# Minibinder changes against the leucine-responsive regulatory protein

The target was the leucine-responsive regulatory protein from Actinomycetes.

Target sequence: MAAALDDVDHAIIELLRADGRMSIRAVAAQAHISRANAYARLDRLRGQGVIRGFTAVIDHEKYGKGLAAYVSVRIEQHSWERFRDYLRDIPEVDHAALVSGDVDLLLLVRVADAAALRTFVLERLQRIPEVRSTQTMFILDEPTLQGPR

Starting binder sequence: VSIRRRSGRRARAEAVARRALEIIRRGTRNADAEFRALLAEFADGDDIREADEILDELFWDDWWRRR

Folding the sequences together gives this model.
């Protein structure tokens, strides 16, 4: 079992979530720890997989993918792993989750417009052999609640 | 003289930064003391500050390569 994160680990993570380009010297100063300790903690957080990486935060409308939808999916029983493998190659799917309840998956899909969404659902998603049904829920508003996330 | 001084200063700073990174990666219980002792070998604050910047660069370069 991996060691639990302490308060300093949490502080480091929050500093880097707010500013992924913050220098490690500044991280150490703001977390009130030594430079060596900050580097060691970051190396451990990487090795444990707690910090998986850093990425750009995107304005999807300006990126040309201004239509977002949740697509719920029912799949063949016991086919999650094969379906997950299909998803790796589908750039329109921004996030995917295996969920409890009446459906098996909830996909966040980002495309340019409604025609692109319909084409994606009908010609990509529903043609996957394991897919039994889909239901599309257009996202009407997606507010930004905090800084970079 | 000025040009050679900067090249020599950068070379020293890089050597310090590589040694610091090795101390961090070994992860001994004495890493903090070893790191401070390493920095104390260098009385010139400009050399130490430049080593800091290079250390950050080496750490993140290594991080991205291993990802």

Every structure and binding effect described here was predicted by computation, not measured.

## Step 1: D to S at position 32, D to E at position 52, R to Q at position 67

These changes likely made the binder looser than the starting design, which remained the reference, meaning the best design so far. Neither sequence could be placed reliably on the target, so contacts offered no explanation.

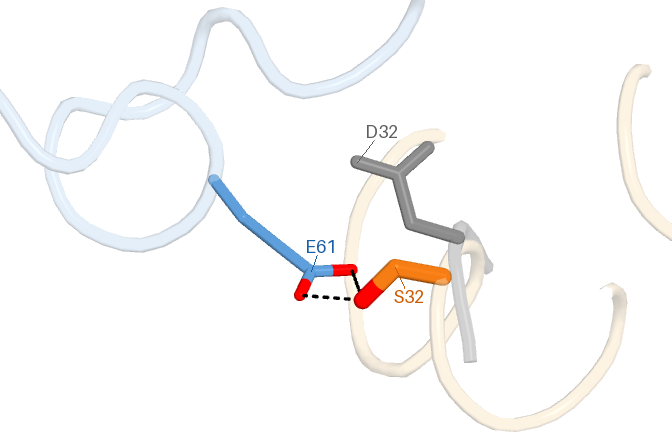
D to S at position 32 near target E61, with the old binder laid onto the new pose (old side chain gray, new orange, target residues blue). The close-ups each come from a single predicted structure, whose polar contacts are dashed; the text follows the consensus of the predictions, so the two can differ.

## Step 2: F to L at position 35, D to E at position 52, L to F at position 55

This combination was predicted to render the binder less potent at binding the target. It shrank a hydrophobic side chain in helix 2 and enlarged two side chains in helix 3, but the docking stayed uncertain and no single change could be blamed.

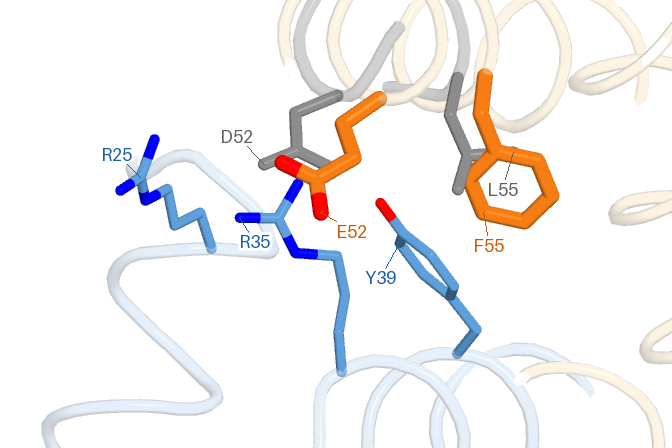
D to E at position 52 and L to F at position 55, with target R25, R35 and Y39.

## Step 3: S to N at position 2

The computed outcome was a complex of about the same stability, and the reference stayed. Binder N2, at the start of helix 1, formed no lasting contact with the target.

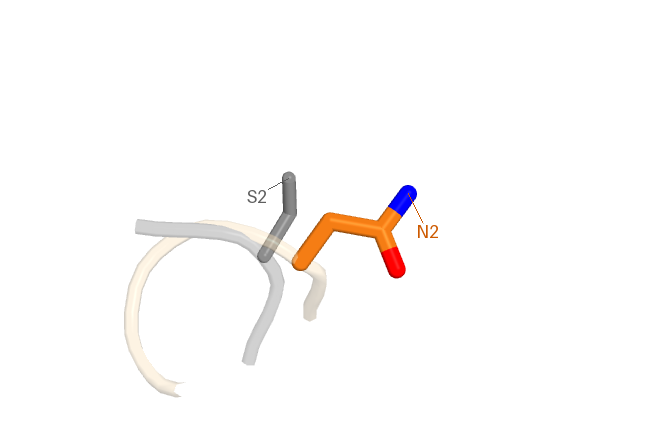
S to N at position 2, with no target residue close enough to draw.

## Step 4: R to K at position 66

In this variant, the modelled interaction was roughly preserved, and the change was not kept. Lysine retained the positive charge at the end of helix 3, and the binder's placement remained unresolved.

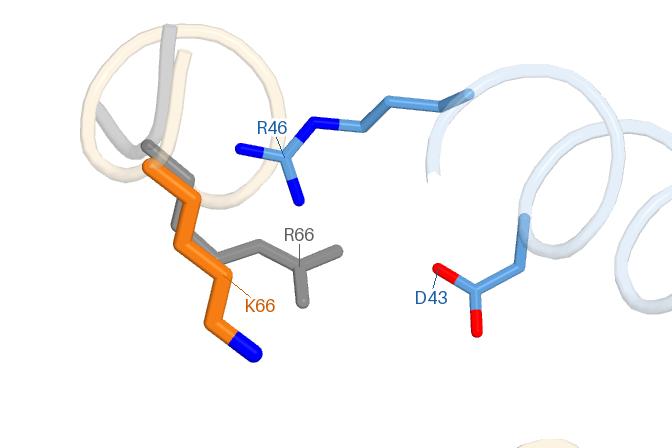
R to K at position 66, with target D43 and R46.

## Step 5: D to P at position 32

Proline here likely made the binder looser than the reference. It lacks a backbone amide hydrogen and may have disturbed helix 2, although there was no dependable pose to check this against.

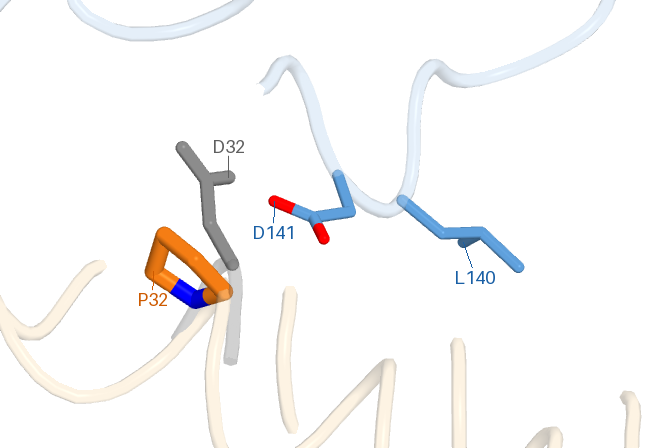
D to P at position 32 near target L140 and D141, with the old binder laid onto the new pose.

## Step 6: D to L at position 56, W to R at position 60, R to H at position 66

These changes lowered the binder's predicted binding potency and were dropped. Helix 3 lost an acid, a large aromatic ring and an arginine at once, and the uncertain docking left the cause open.

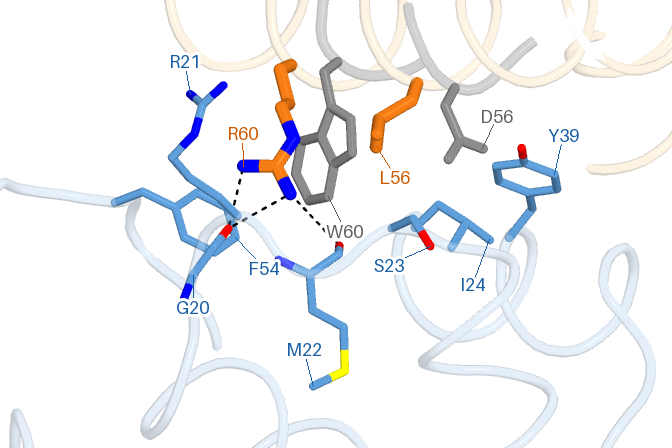
D to L at position 56 and W to R at position 60, with target residues including I24, Y39 and F54.

## Step 7: D to T at position 52

The outcome was a less stable modelled complex, so the reference stood. Threonine branches close to the backbone and suits helices rather poorly, but no reliable contacts were available to explain the loss.

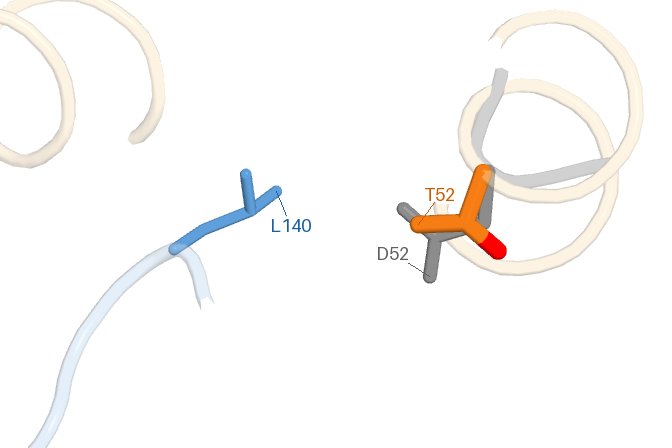
D to T at position 52 near target L140, with the old binder laid onto the new pose.

## Step 8: I to W at position 24, D to Y at position 52, W to Q at position 63

In this variant, the predicted interaction was weakened, and nothing was kept. Two aromatic side chains were added and one removed, without producing a well-defined binding mode.

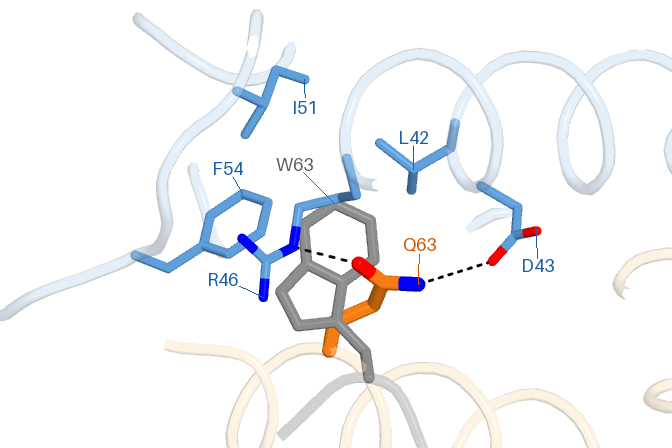
W to Q at position 63, with target L42, D43, R46, I51 and F54.

## Step 9: A to I at position 31

Isoleucine here likely made the binder tighter, and this variant became the reference. The binder now had a credible pose, with its I31 in helix 2 resting against A36 and A40 of a target helix. Two alanines a turn apart leave a shallow nonpolar surface, which isoleucine probably covered better than a lone methyl group could.

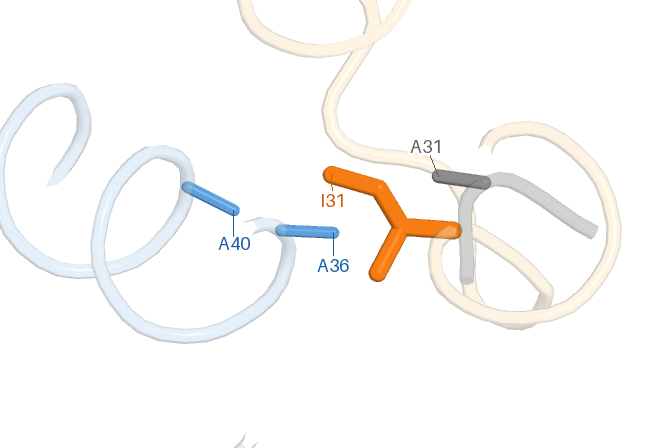
A to I at position 31, with target A36 and A40.

## Step 10: D to E at position 56

This change was predicted to render the binder far more potent at binding, and it was carried forward. Binder D56 in helix 3 had only grazed target I24 and Y39. E56 lay against target S23 and I24, hydrogen-bonded to the backbone of that isoleucine, and made a backbone hydrogen bond to target Y39. Binder D52 also gained packing against target R35. One extra methylene apparently let the same charged group reach its partner.

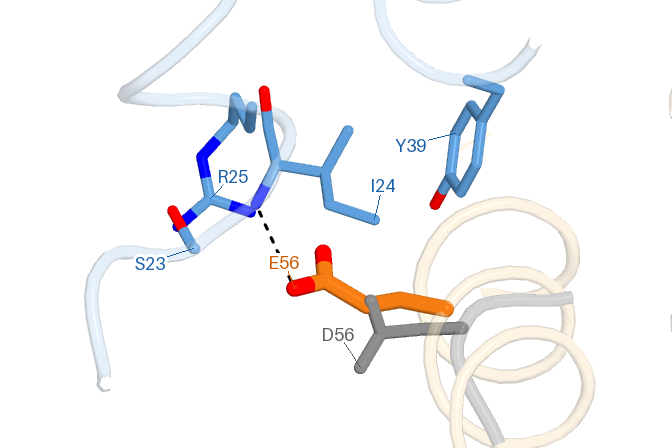
D to E at position 56, with target S23, I24, R25 and Y39.

## Step 11: D to M at position 52, I to L at position 54, W to R at position 60

The computed outcome was a greatly destabilized complex, and the set was rejected. Binder W60 had covered target I24 and F54, whereas R60 only hydrogen-bonded to the backbone of target M22. Binder M52 still touched target R35 but lost the aspartate's salt bridge, and binder position 54 had no regular contact in either form. The lost packing, the lost charge pair or both could have been responsible.

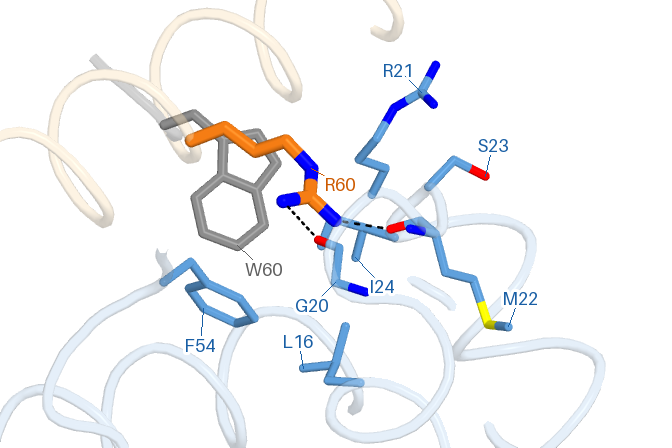
W to R at position 60, with target residues including M22, I24 and F54.

## Step 12: D to N at position 52, L to K at position 55, R to H at position 66

In this variant, the modelled interaction was severely weakened, and the reference stayed. Binder D52 and R66 had formed salt bridges with target R35 and D43 respectively, while binder L55 had leaned on target Y39. The variant no longer docked reliably, plausibly because it removed both charge pairs and put a charge at a nonpolar contact.

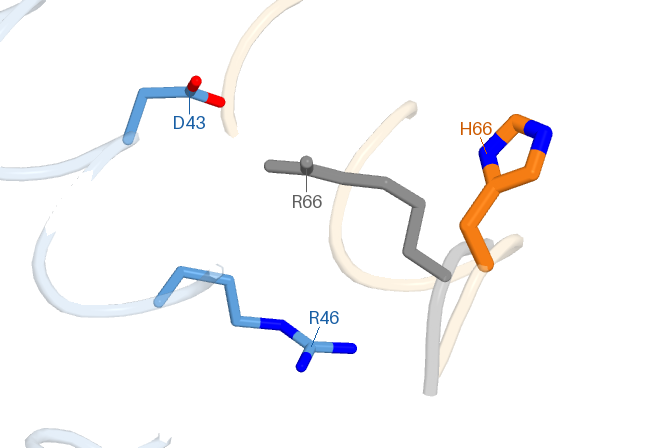
R to H at position 66 near target D43 and R46, with the variant laid onto the earlier design's pose.

## Step 13: A to M at position 20, R to E at position 49, W to F at position 64

Together these changes likely made the binder tighter, and all three entered the reference. Binder F64 met target F54 as the tryptophan had, while binder positions 20 and 49 made no persistent target contact before or after. The contacts therefore did not explain the gain.

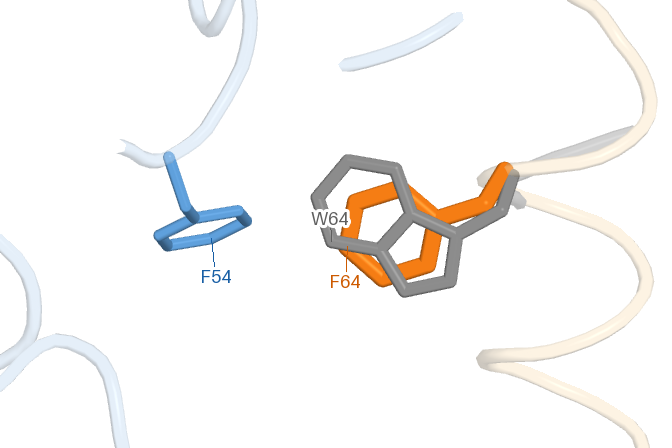
W to F at position 64, with target F54.

## Step 14: S to N at position 2, R to L at position 25, D to M at position 52

This set raised the binder's predicted binding potency and was adopted. Binder position 2 stayed out of the interface, and binder L25 only brushed target D43, with which the arginine had formed a salt bridge. Binder M52 kept the packing against target R35 but lost its salt bridge, and binder E49 now paired with that arginine. This handover may have made methionine affordable, since E49 had been absent in step 11, but the individual contributions were not separated.

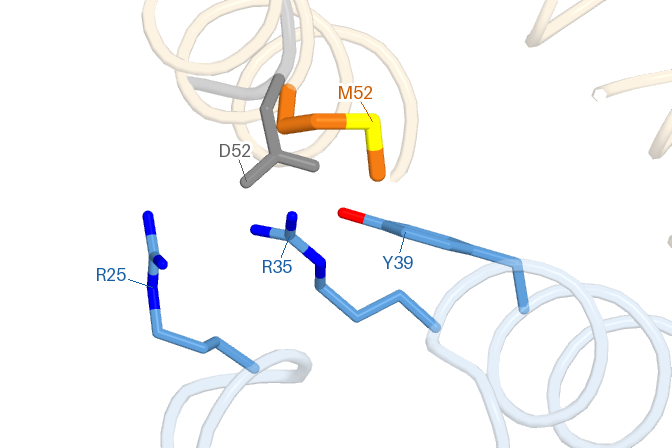
D to M at position 52, with target R25, R35 and Y39.

## Step 15: D to S at position 44, W to R at position 60, R to Q at position 67

The predicted outcome was a destabilized complex, so the reference was retained. Binder R60 again traded packing against target I24 and F54 for a hydrogen bond to the target M22 backbone, and binder F64 also lost target F54. Binder Q67 gained contact with target G53 and a hydrogen bond to the target F54 backbone, while binder loop position 44 stayed uninvolved. The new contacts seemingly could not replace the aromatic packing.

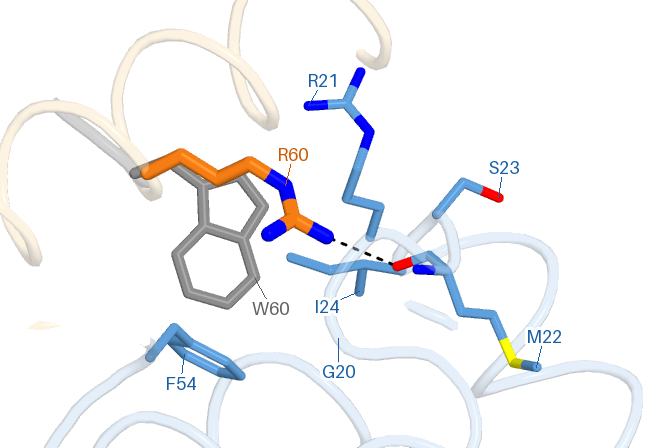
W to R at position 60, with target G20 through I24 and F54.

## Step 16: R to L at position 19

In this variant, the computed interaction was essentially preserved, and the change was not taken up. Neither side chain at this helix 1 position engaged the target consistently, which fitted the neutral result.

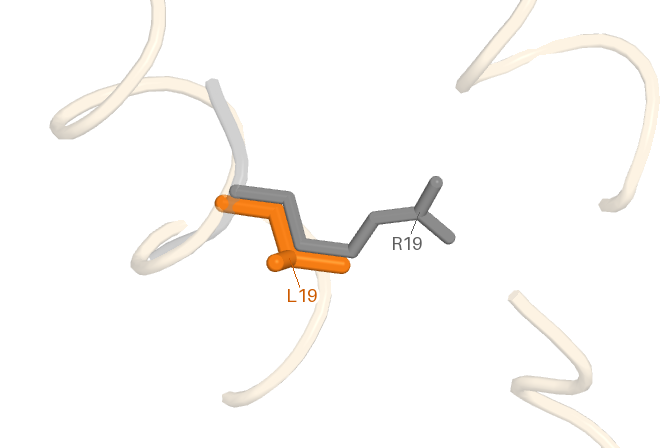
R to L at position 19, with no target residue near enough to show.

## Step 17: I to R at position 24, F to W at position 59, W to D at position 63

These changes likely made the binder much looser than the reference and were discarded. Binder I24 had sat against target Y39 and D43, binder F59 against target I24, Y39, L42 and D43, and binder W63 against target L42, R46, I51 and F54. Two charges and a bulkier ring probably disrupted this largely hydrophobic face, and no trustworthy pose remained.

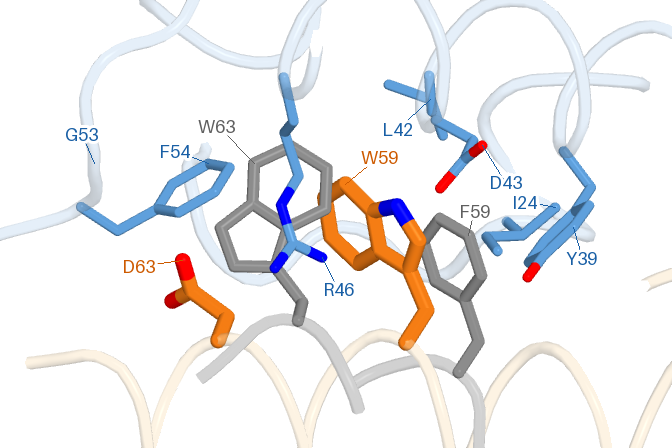
F to W at position 59 and W to D at position 63, with target residues including Y39, L42, R46 and F54.

## Step 18: W to I at position 63

The modelled outcome was a far less stable complex, and the reference stood. Binder W63 had spanned target L42, R46, I51 and F54, with a backbone hydrogen bond to R46. Isoleucine kept only the packing against R46, and a new contact between binder W60 and target L42 did not compensate. The site appeared to need the reach of the broad indole ring as well as its hydrophobicity.

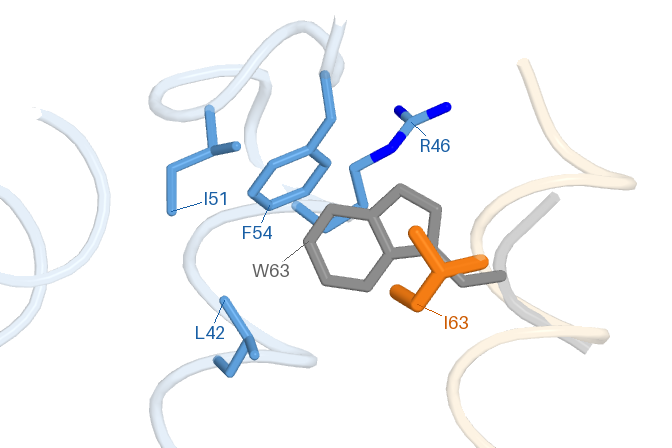
W to I at position 63, with target L42, R46, I51 and F54.

## The resulting design

The best design came from step 14 and was predicted to bind far better than the start, with a well-defined interface. Its new residues were N2, M20, L25, I31, E49, M52, E56 and F64.

Final binder sequence: VNIRRRSGRRARAEAVARRMLEIILRGTRNIDAEFRALLAEFADGDDIEEAMEILEELFWDDWFRRR

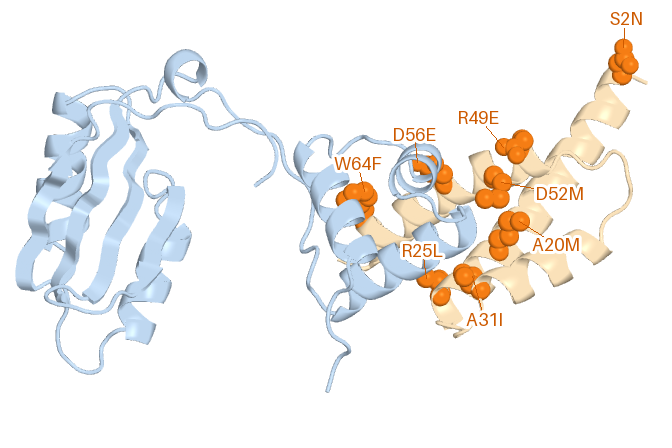
The final complex, with the target pale blue, the binder pale orange and side chains that differ from the start as orange spheres.

## What the target wanted from a binder

The predictions favored a hydrophobic face on binder helix 3, with L55, F59, W60, W63 and F64 covering target I24, Y39, L42, I51 and F54. Binder I24 supported it at target Y39, while binder I31 and F35 covered the small nonpolar patch around target A36.

Among polar residues, they favored glutamate at binder position 56, long enough to reach the target I24 backbone. Complementary charges flanked the face: binder E49 paired with target R25 and R35, and binder R66 with target D43.

The predictions argued most directly against shrinking binder W63 to isoleucine. They also disfavored every combination that put a charge at binder position 24, 55, 60 or 63, although those changes were never tested alone.